Sequence variants of a minibinder against endoribonuclease YbeY

The target is endoribonuclease YbeY from unclassified Elusimicrobiota, possibly a single domain of the protein.

Target sequence: MPIKVFNNQDKVKLNNRSVVEYLPDIEDKLCLEKDSIYNIIFVDDKKIKELNKKYRNADRTTDVLSFRYSKKDTDIFVSTETAKYNAKFYKEEFNIEILRLIIHGILHALDFTDYSKKTKEKMWNKQEQTLKCILH

Starting binder sequence: MSREERARALAALLRSDPERAREFLASVSGSSSSSVTIEEYEDSVPVEAGSFFFRIFDDGGVDDLRGSTITEEELERLLEAFERRFLGR

Co-folded model of the target and the binder:
Amino acid sequence: MPIKVFNNQDKVKLNNRSVVEYLPDIEDKLCLEKDSIYNIIFVDDKKIKELNKKYRNADRTTDVLSFRYSKKDTDIFVSTETAKYNAKFYKEEFNIEILRLIIHGILHALDFTDYSKKTKEKMWNKQEQTLKCILH
Amino acid sequence: MSREERARALAALLRSDPERAREFLASVSGSSSSSVTIEEYEDSVPVEAGSFFFRIFDDGGVDDLRGSTITEEELERLLEAFERRFLGR
């Protein structure tokens, strides 16, 4: 399977099974290459802030960071603490927000961008269409 | 002032004087002050005002994953209004 999940944090209780059951649908909807690897790594806010500072020169928390090491190898870091806060703030279920952030991180690895209004809208539409599809 | 400098100043107002910030956000979003949410989460200030949902960071960054909450053009207008009202013209 292209998508692999690792839980490297203990700040937020995470039901790995509820995430893992949707991964095949994400792989299918996004047409991920069979020999590609997307490592989803759950971290806390402290760790993701360290990564953001080191690799993005931004000393702040964030919800998701994607690092494409090659055409076929990507690490996607997701902060469970920020995801839990986002879910509350946006009035969403936590597991849905986690899936949203995973999809978002994968879309960045597929060269979607969010630096302009047009590309941001395109990425958002793809993200939400994917999310809606896998939750049915 | 640069966009980043205006955003940092807005983040500072949101933390230091949320009542004044709420009144400002209500006016630019067309909502009531009592319906404006200003929260603090780590190095950011999440805001809900009318149809706007965004996070403004203490370093002047603005982030929004949902795409439907505040556009770049809307953010620029908000920051211009903020500058005129709170930072001089």
């Amino acid at each position: 399977m292209p998508i692999k999940v690792f839980n490297n944090q203990d700040k937020v209780k995470l039901n790995n099974r509820s995430v893992v059951e949707y991964l095949p649908d994400i792989e299918d909807k996004l047409c991920l290459e069979k020999d590609s690897i997307y490592n989803i790594i759950f971290v806390d806010d402290k760790k993701i802030k360290e990564l953001n500072k080191k690799y993005r020169n931004a000393d702040r928390t964030t919800d998701v960071l994607s690092f494409r090491y090659s055409k076929k190898d990507t690490d996607i870091f997701v902060s469970t603490e920020t995801a839990k806060y986002n879910a509350k703030f946006y009035k969403e279920e936590f597991n849905i927000e986690i899936l949203r952030l995973i999809i978002h991180g994968i879309l960045h690895a597929l060269d979607f961008t969010d630096y302009s209004k047009k590309t941001k809208e395109k990425m958002w539409n793809k993200q939400e269409q994917t999310l809606k599809c896998i939750l049915h | 002032m640069s966009r980043e400098e205006r955003a940092r100043a807005l983040a500072a107002l949101l933390r230091s004087d949320p009542e004044r910030a709420r009144e400002f956000l209500a006016s630019v979003s067309g909502s009531s002050s009592s319906s404006v949410t200003i929260e603090e989460y780590e190095d950011s200030v999440p805001v809900e005002a009318g149809s706007f949902f965004f996070r403004i960071f203490d370093d002047g960054g603005v982030d929004d994953l949902r795409g439907s909450t505040i556009t770049e053009e809307e953010l620029e207008r908000l920051l211009e209004a903020f500058e005129r009202r709170f930072l001089g013209r």

All structures and effects described here are computed predictions, and none has been confirmed by experiment.

Variant 1. With E48K+F53K, predicted binding is better than that of the starting design. On the binder's second strand, E48 only grazes target F89, whereas K48 packs against it and hydrogen-bonds to its backbone. On the third strand, F53 rests against target Y90, a contact that K53 largely gives up. Lysine combines a long aliphatic stem with a terminal hydrogen-bond donor, so the gain plausibly comes from position 48, although the edits are not tested separately. Both are carried forward in the parent sequence, the best design so far and the basis for each new variant.

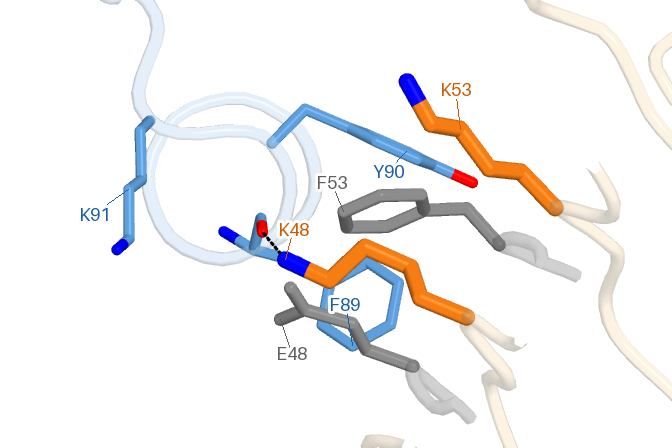
E48K+F53K near target F89, Y90 and K91, with old side chains in gray, new ones in orange and target residues in blue. Here and below, any dashes link polar atoms that lie close in one sampled model; the text goes by what most predictions agree on, which may be fewer bonds.

Variant 2. V47T+R66H is predicted to weaken affinity for the target greatly, and the complex cannot be placed with confidence. In the parent, strand residue V47 hardly reaches target F89, but loop residue R66 packs on target Y90 and R100 and forms a salt bridge with target E97, despite the like charge of R100. Histidine is shorter and mostly neutral, so it probably cannot maintain that salt bridge. The more polar threonine could also disturb the strand. Neither edit is kept.

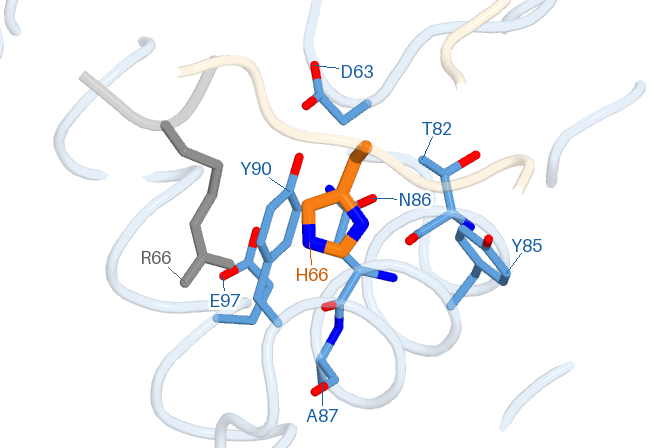
R66H laid onto the parent pose, with target residues including N86, Y90 and E97.

Variant 3. D43L+V47Y+F57D+L65Y renders the modelled binder far less sticky toward the target, with no reliable binding pose. Binder loop residue D43 normally pairs with target K49 and hydrogen-bonds to the side chain and backbone of target T61, none of which a leucine side chain can do. F57D removes a ring that packs on target R60. Tyrosines add bulk at strand position 47 and at loop position 65, where leucine contacts target D63, L101 and H104. Any of these edits could contribute, and the parent sequence stands.

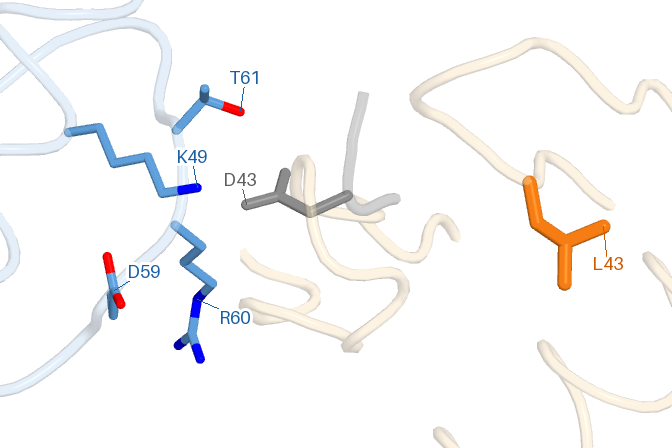
D43L laid onto the parent pose, beside target K49, D59, R60 and T61.

Variant 4. The S33E+Y41H+E42Y+P46L variant looks, by prediction, like a better binder than the parent sequence. Binder loop residue E42 lies close to the like charge of target D45, while Y42 packs on target D45, K46 and T61. Exchanging repulsion for packing is a likely benefit, though no edit is isolated. H41 retains contact with target Y85 but lacks the hydrogen bonds of Y41 to target D45 and the E81 backbone. Strand residue L46 keeps the proline's contact with target F89 but not with Y85, and position 33 stays clear of the target. The pose also shifts: binder L65 moves onto target F89, the R66 backbone bonds to target Y90, and E39 trades a hydrogen bond to target Y85 for packing on K88. All four edits enter the parent sequence.

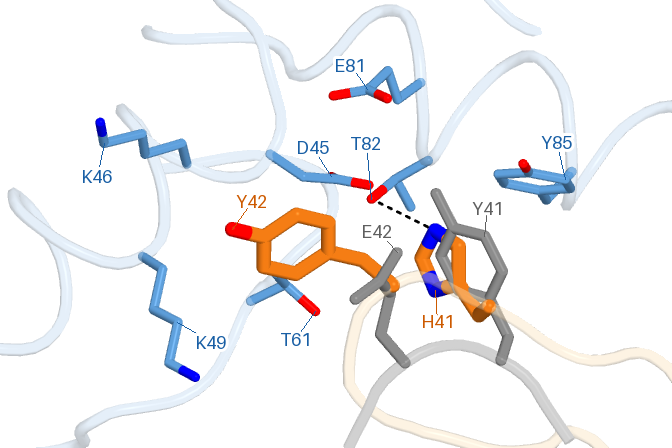
Y41H+E42Y, with target residues including D45, K46, T61 and Y85.

Variant 5. The prediction is that E39F+F57Y weakens the interface with the target. On the binder's first strand, F39 packs on target K88 and F89 just as E39 does. Y57 preserves packing on target R60 and adds a hydrogen bond to the target T61 backbone. Elsewhere, binder R55 gains a bond to target N86 and Y42 loses contact with target K46. These contacts do not readily explain the decline, and the edits are dropped.

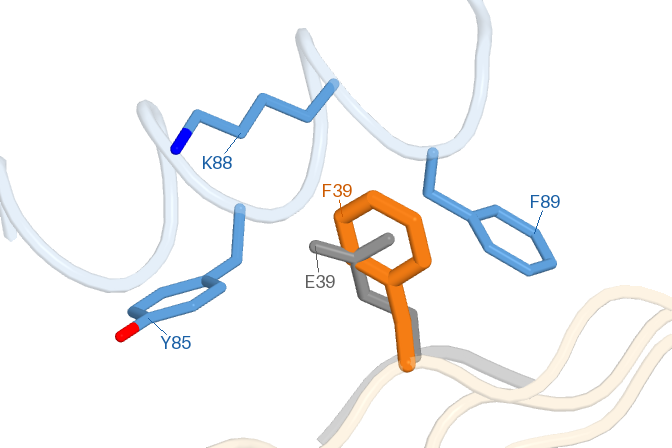
E39F beside target Y85, K88 and F89.

Variant 6. For H41G+D43Y+R55T+L65I, the computed binding outlook is strongly negative, and no dependable pose emerges. Glycine removes the binder side chain that lies on target Y85, and tyrosine removes the carboxylate that engages target K49 and T61. On the third strand, threonine is probably too short to reproduce the hydrogen bond from R55 to target T61. Isoleucine alters the branching of a residue packed on target F89. The combined loss of polar anchors around target T61 may be responsible. The parent sequence is unchanged.

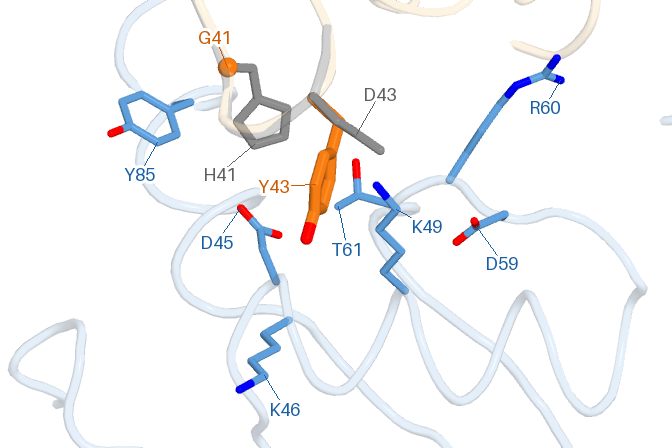
D43Y+H41G laid onto the parent pose, with target residues including K49, T61 and Y85.

Variant 7. Binding after Y42Q+D59L+G61Q+D64Q is expected to be much worse than that of the parent sequence. Binder Q42 only brushes target D45 and T61, where the tyrosine ring packs. Loop edit D59L removes a salt bridge to target R60. On the fourth strand, D64Q removes the salt bridge to target K120, and Q61 makes as little contact with target R60 as glycine does. The pose moves, and binder D43 separates from target K49. Losing ring packing and charge pairing together could account for the result, but the individual contributions are unresolved. No edit is retained.

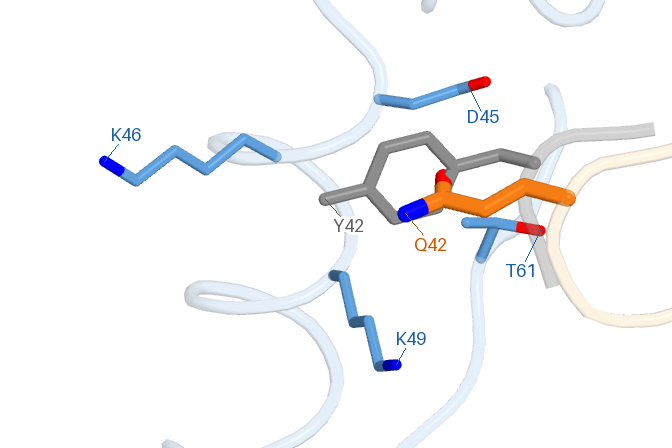
Y42Q near target D45, K46, K49 and T61.

Variant 8. L65M lowers the predicted affinity for the target. Binder L65 packs on target F89, whereas M65 leaves that ring and only skims target D63. Its neighbor R66 gains packing on target R100, which apparently does not compensate. In this background, the more flexible methionine seems not to settle against the aromatic surface, and the parent keeps leucine.

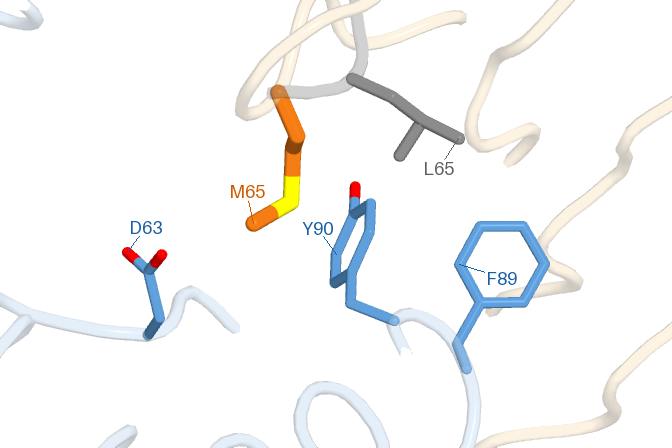
L65M with target D63, F89 and Y90.

Variant 9. D43Y+F57Y makes the binder much less sticky in the prediction, leaving its position on the target uncertain. The parent's D43 contacts with target K49 and T61 and its F57 packing on target R60 are at stake. F57Y is compatible with a defined pose in variant 5, whereas variants 3, 6 and 9 all replace D43 and all lack one. This suggests that the site needs a small, acidic hydrogen-bond acceptor, although D43 is never changed alone. Both edits are discarded.

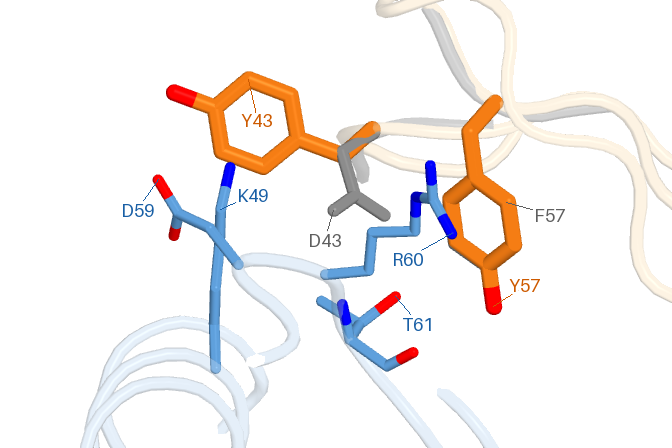
D43Y+F57Y laid onto the parent pose, near target K49, D59, R60 and T61.

Variant 10. The E39D+L46K+V47W+T69E variant is modelled as a far worse binder than the parent sequence, again without a trustworthy pose. Aspartate shortens the binder side chain that reaches target K88 and F89, and lysine puts a charge where L46 packs on target F89. Tryptophan greatly enlarges strand position 47, while loop residue T69 has no stable target contact to lose. Poorer coverage of target F89 or a distorted binder strand could explain the result. The parent sequence is retained.

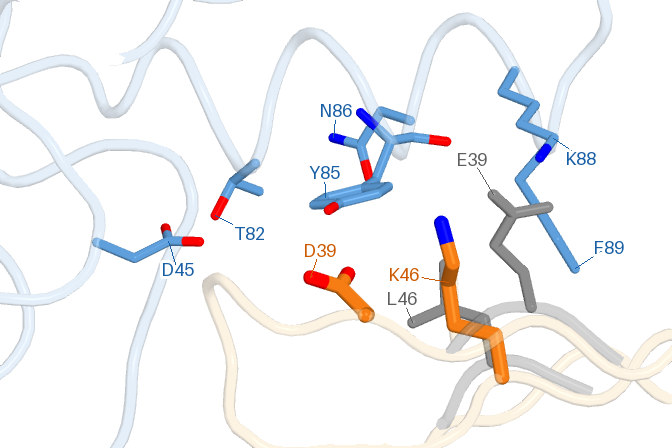
E39D+L46K laid onto the parent pose, with target residues including Y85, K88 and F89.

Variant 11. According to the prediction, E40P weakens the interface. Glutamate and proline at this first-strand position both make only marginal contact with target Y85, and binder R66 gains packing on target R100. The contacts therefore offer no explanation. Proline may strain the strand, or the glutamate may have a role within the binder. E40 is kept.

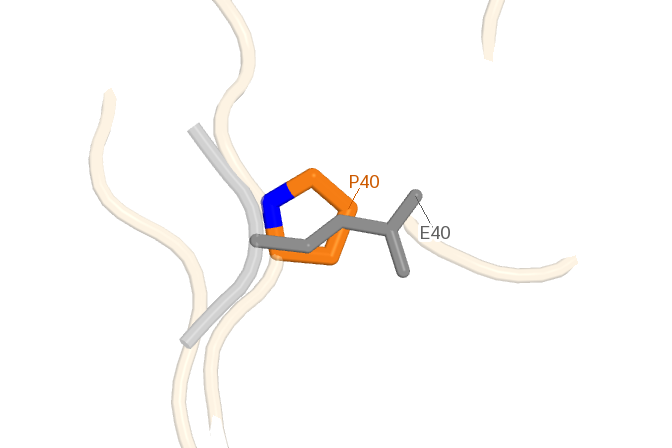
Binder edit E40P, with no target residue close enough to be drawn.

Variant 12. E39Y+Y42L has a strongly negative predicted binding outlook. Binder Y39 retains packing on target K88 but exchanges F89 for Y85. L42 barely reaches target D45 and T61 and loses the tyrosine's contact with K46. Glutamine at position 42 loses the same packing in variant 7, which suggests that a broad ring suits this patch, though Y39 may share the cost. Neither edit is carried forward.

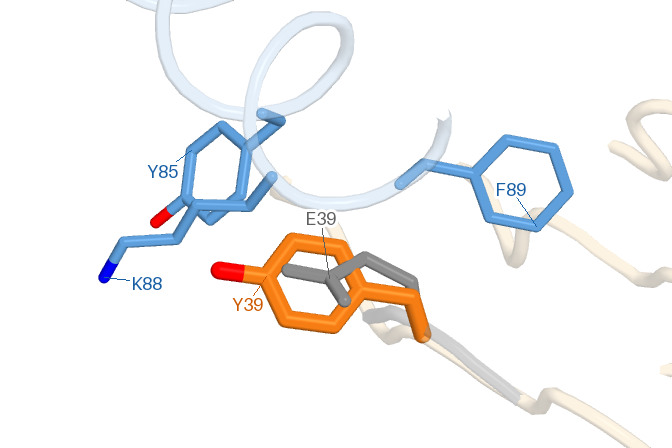
E39Y beside target Y85, K88 and F89.

Variant 13. With D64Q+L65M, computed binding is better than that of the parent sequence. Binder Q64 gives up the salt bridge to target K120, and M65 now packs on both target F89 and Y90, where leucine reaches only F89. Binder R66 gains a salt bridge to target E92 and packing on R100, and binder D59 gains packing on target R60. Meanwhile, binder Y42 parts from target K46 and D43 from target K49. Since L65M alone is unfavorable in the same parent (variant 8), D64Q makes the difference here, perhaps by freeing the adjoining loop to settle on the aromatic patch. Both edits join the parent sequence.

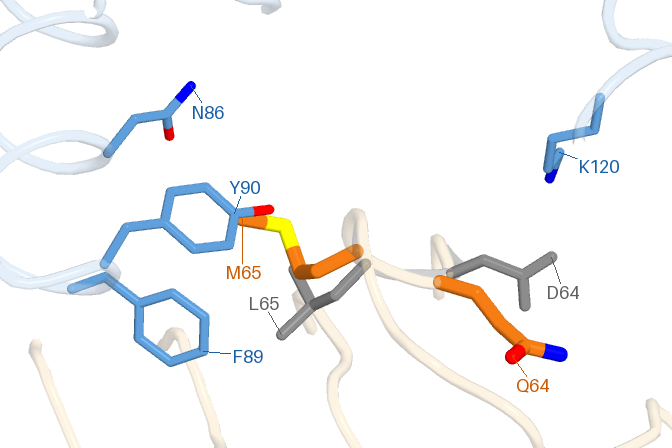
L65M+D64Q with target N86, F89, Y90 and K120.

Variant 14. E40Y is expected to reduce affinity for the target. The tyrosine makes no stable target contact, even the glutamate's faint one with Y85, and the outcome is unfavorable although binder D43 regains its salt bridge to target K49. The contacts do not explain this. Because proline is also unfavorable here, E40 may contribute through its charge or by supporting the binder's strand. It stays in the parent sequence.

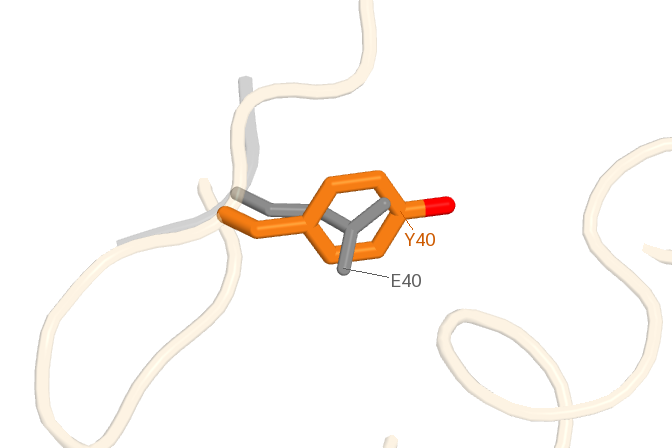
Binder edit E40Y, with no target residue near enough to be shown.

Variant 15. E39M renders the modelled binder stickier toward the target. In the current parent, E39 packs on target K88 and F89 and forms a salt bridge with K88. M39 forfeits that salt bridge but extends its packing across target Y85, K88 and F89, and binder D43 again pairs with target K49. A flexible hydrophobic chain seems to fit between the rings and the lysine stem, whereas phenylalanine and tyrosine each cover only part of this patch in variants 5 and 12. E39M is carried forward.

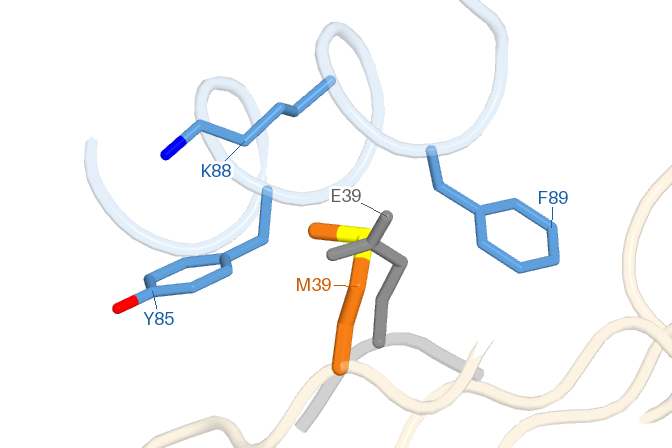
E39M beside target Y85, K88 and F89.

Variant 16. The G61V+E74D variant looks, in the prediction, like neither a better nor a worse binder than the parent sequence. Strand residue V61 packs on target R60, which glycine scarcely touches, but binder D59 loses its packing on that same arginine. Binder R55 switches its hydrogen bond from target T61 to N86, and helical position 74 remains off the interface. The changes appear to offset one another, and the parent sequence stands.

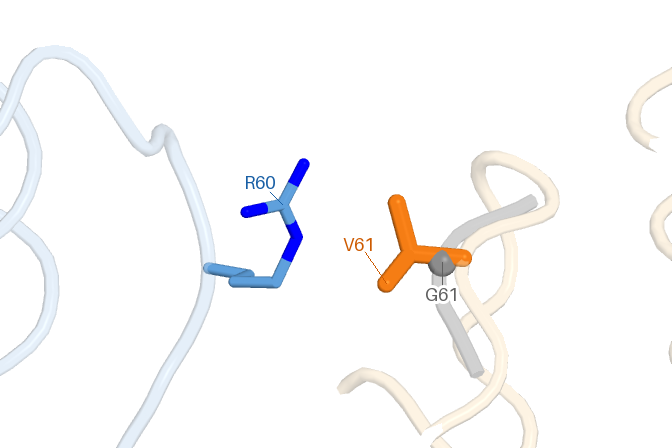
G61V beside target R60.

Variant 17. V45A+G61V is predicted to weaken the interface greatly. Binder V61 again packs on target R60, and neither valine nor alanine at strand position 45 makes steady target contact. Binder H41 exchanges packing on target T82 for a hydrogen bond, and L46 gains contact with target Y85, which does not account for so large a decline. Since G61V is tolerated in variant 16, V45A is the likelier cause, possibly because valine supports the binder's own sheet. The edits are not kept.

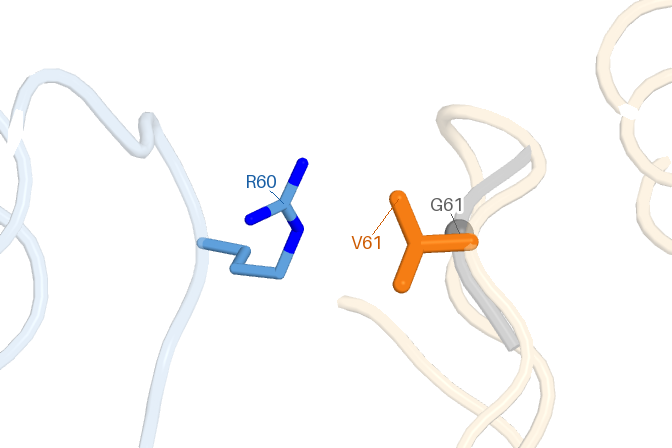
G61V with target R60.

The best design overall is variant 15, which carries S33E+E39M+Y41H+E42Y+P46L+E48K+F53K+D64Q+L65M. It has a confidently modelled interface and is predicted to bind far better than the starting design.

Final binder sequence: MSREERARALAALLRSDPERAREFLASVSGSSESSVTIMEHYDSVLVKAGSFKFRIFDDGGVDQMRGSTITEEELERLLEAFERRFLGR

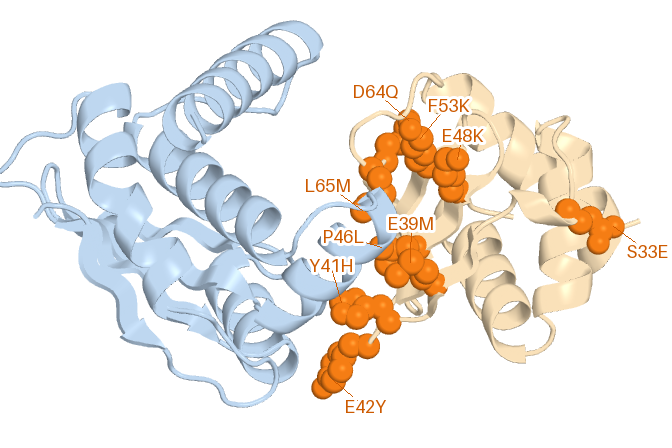
The final complex, with the target in pale blue, the binder in pale orange and side chains that differ from the start as orange spheres.

The predictions favor a binder that covers the target's helical patch of Y85, K88, F89 and Y90 with hydrophobic or long aliphatic side chains. Binder M39, L46, K48, K53 and M65 fill this role with help from T37, and M65 is favored only alongside Q64. Beside this patch, a long, positive side chain at binder position 66 is preferred: arginine packs on target Y90, R100 and W124 and pairs with target E92 and E97.

Around target D45, K49, R60 and T61, the predictions favor rings combined with polar anchors. Binder H41 bonds to target D45 and packs on T82 and Y85, while Y42 lies on target D45 and T61. The small, acidic D43 engages target K49 and T61, R55 bonds to target T61, and F57 and D59 hold target R60 by packing and opposite charge.

The predictions argue against replacing binder D43 or R66, removing the ring at position 42, or placing an aromatic residue at position 39, although this evidence comes from combined edits. They also favor leaving binder E40, V45 and V47 alone. These strand residues make little or no target contact, yet every variant that alters one is predicted to bind less well.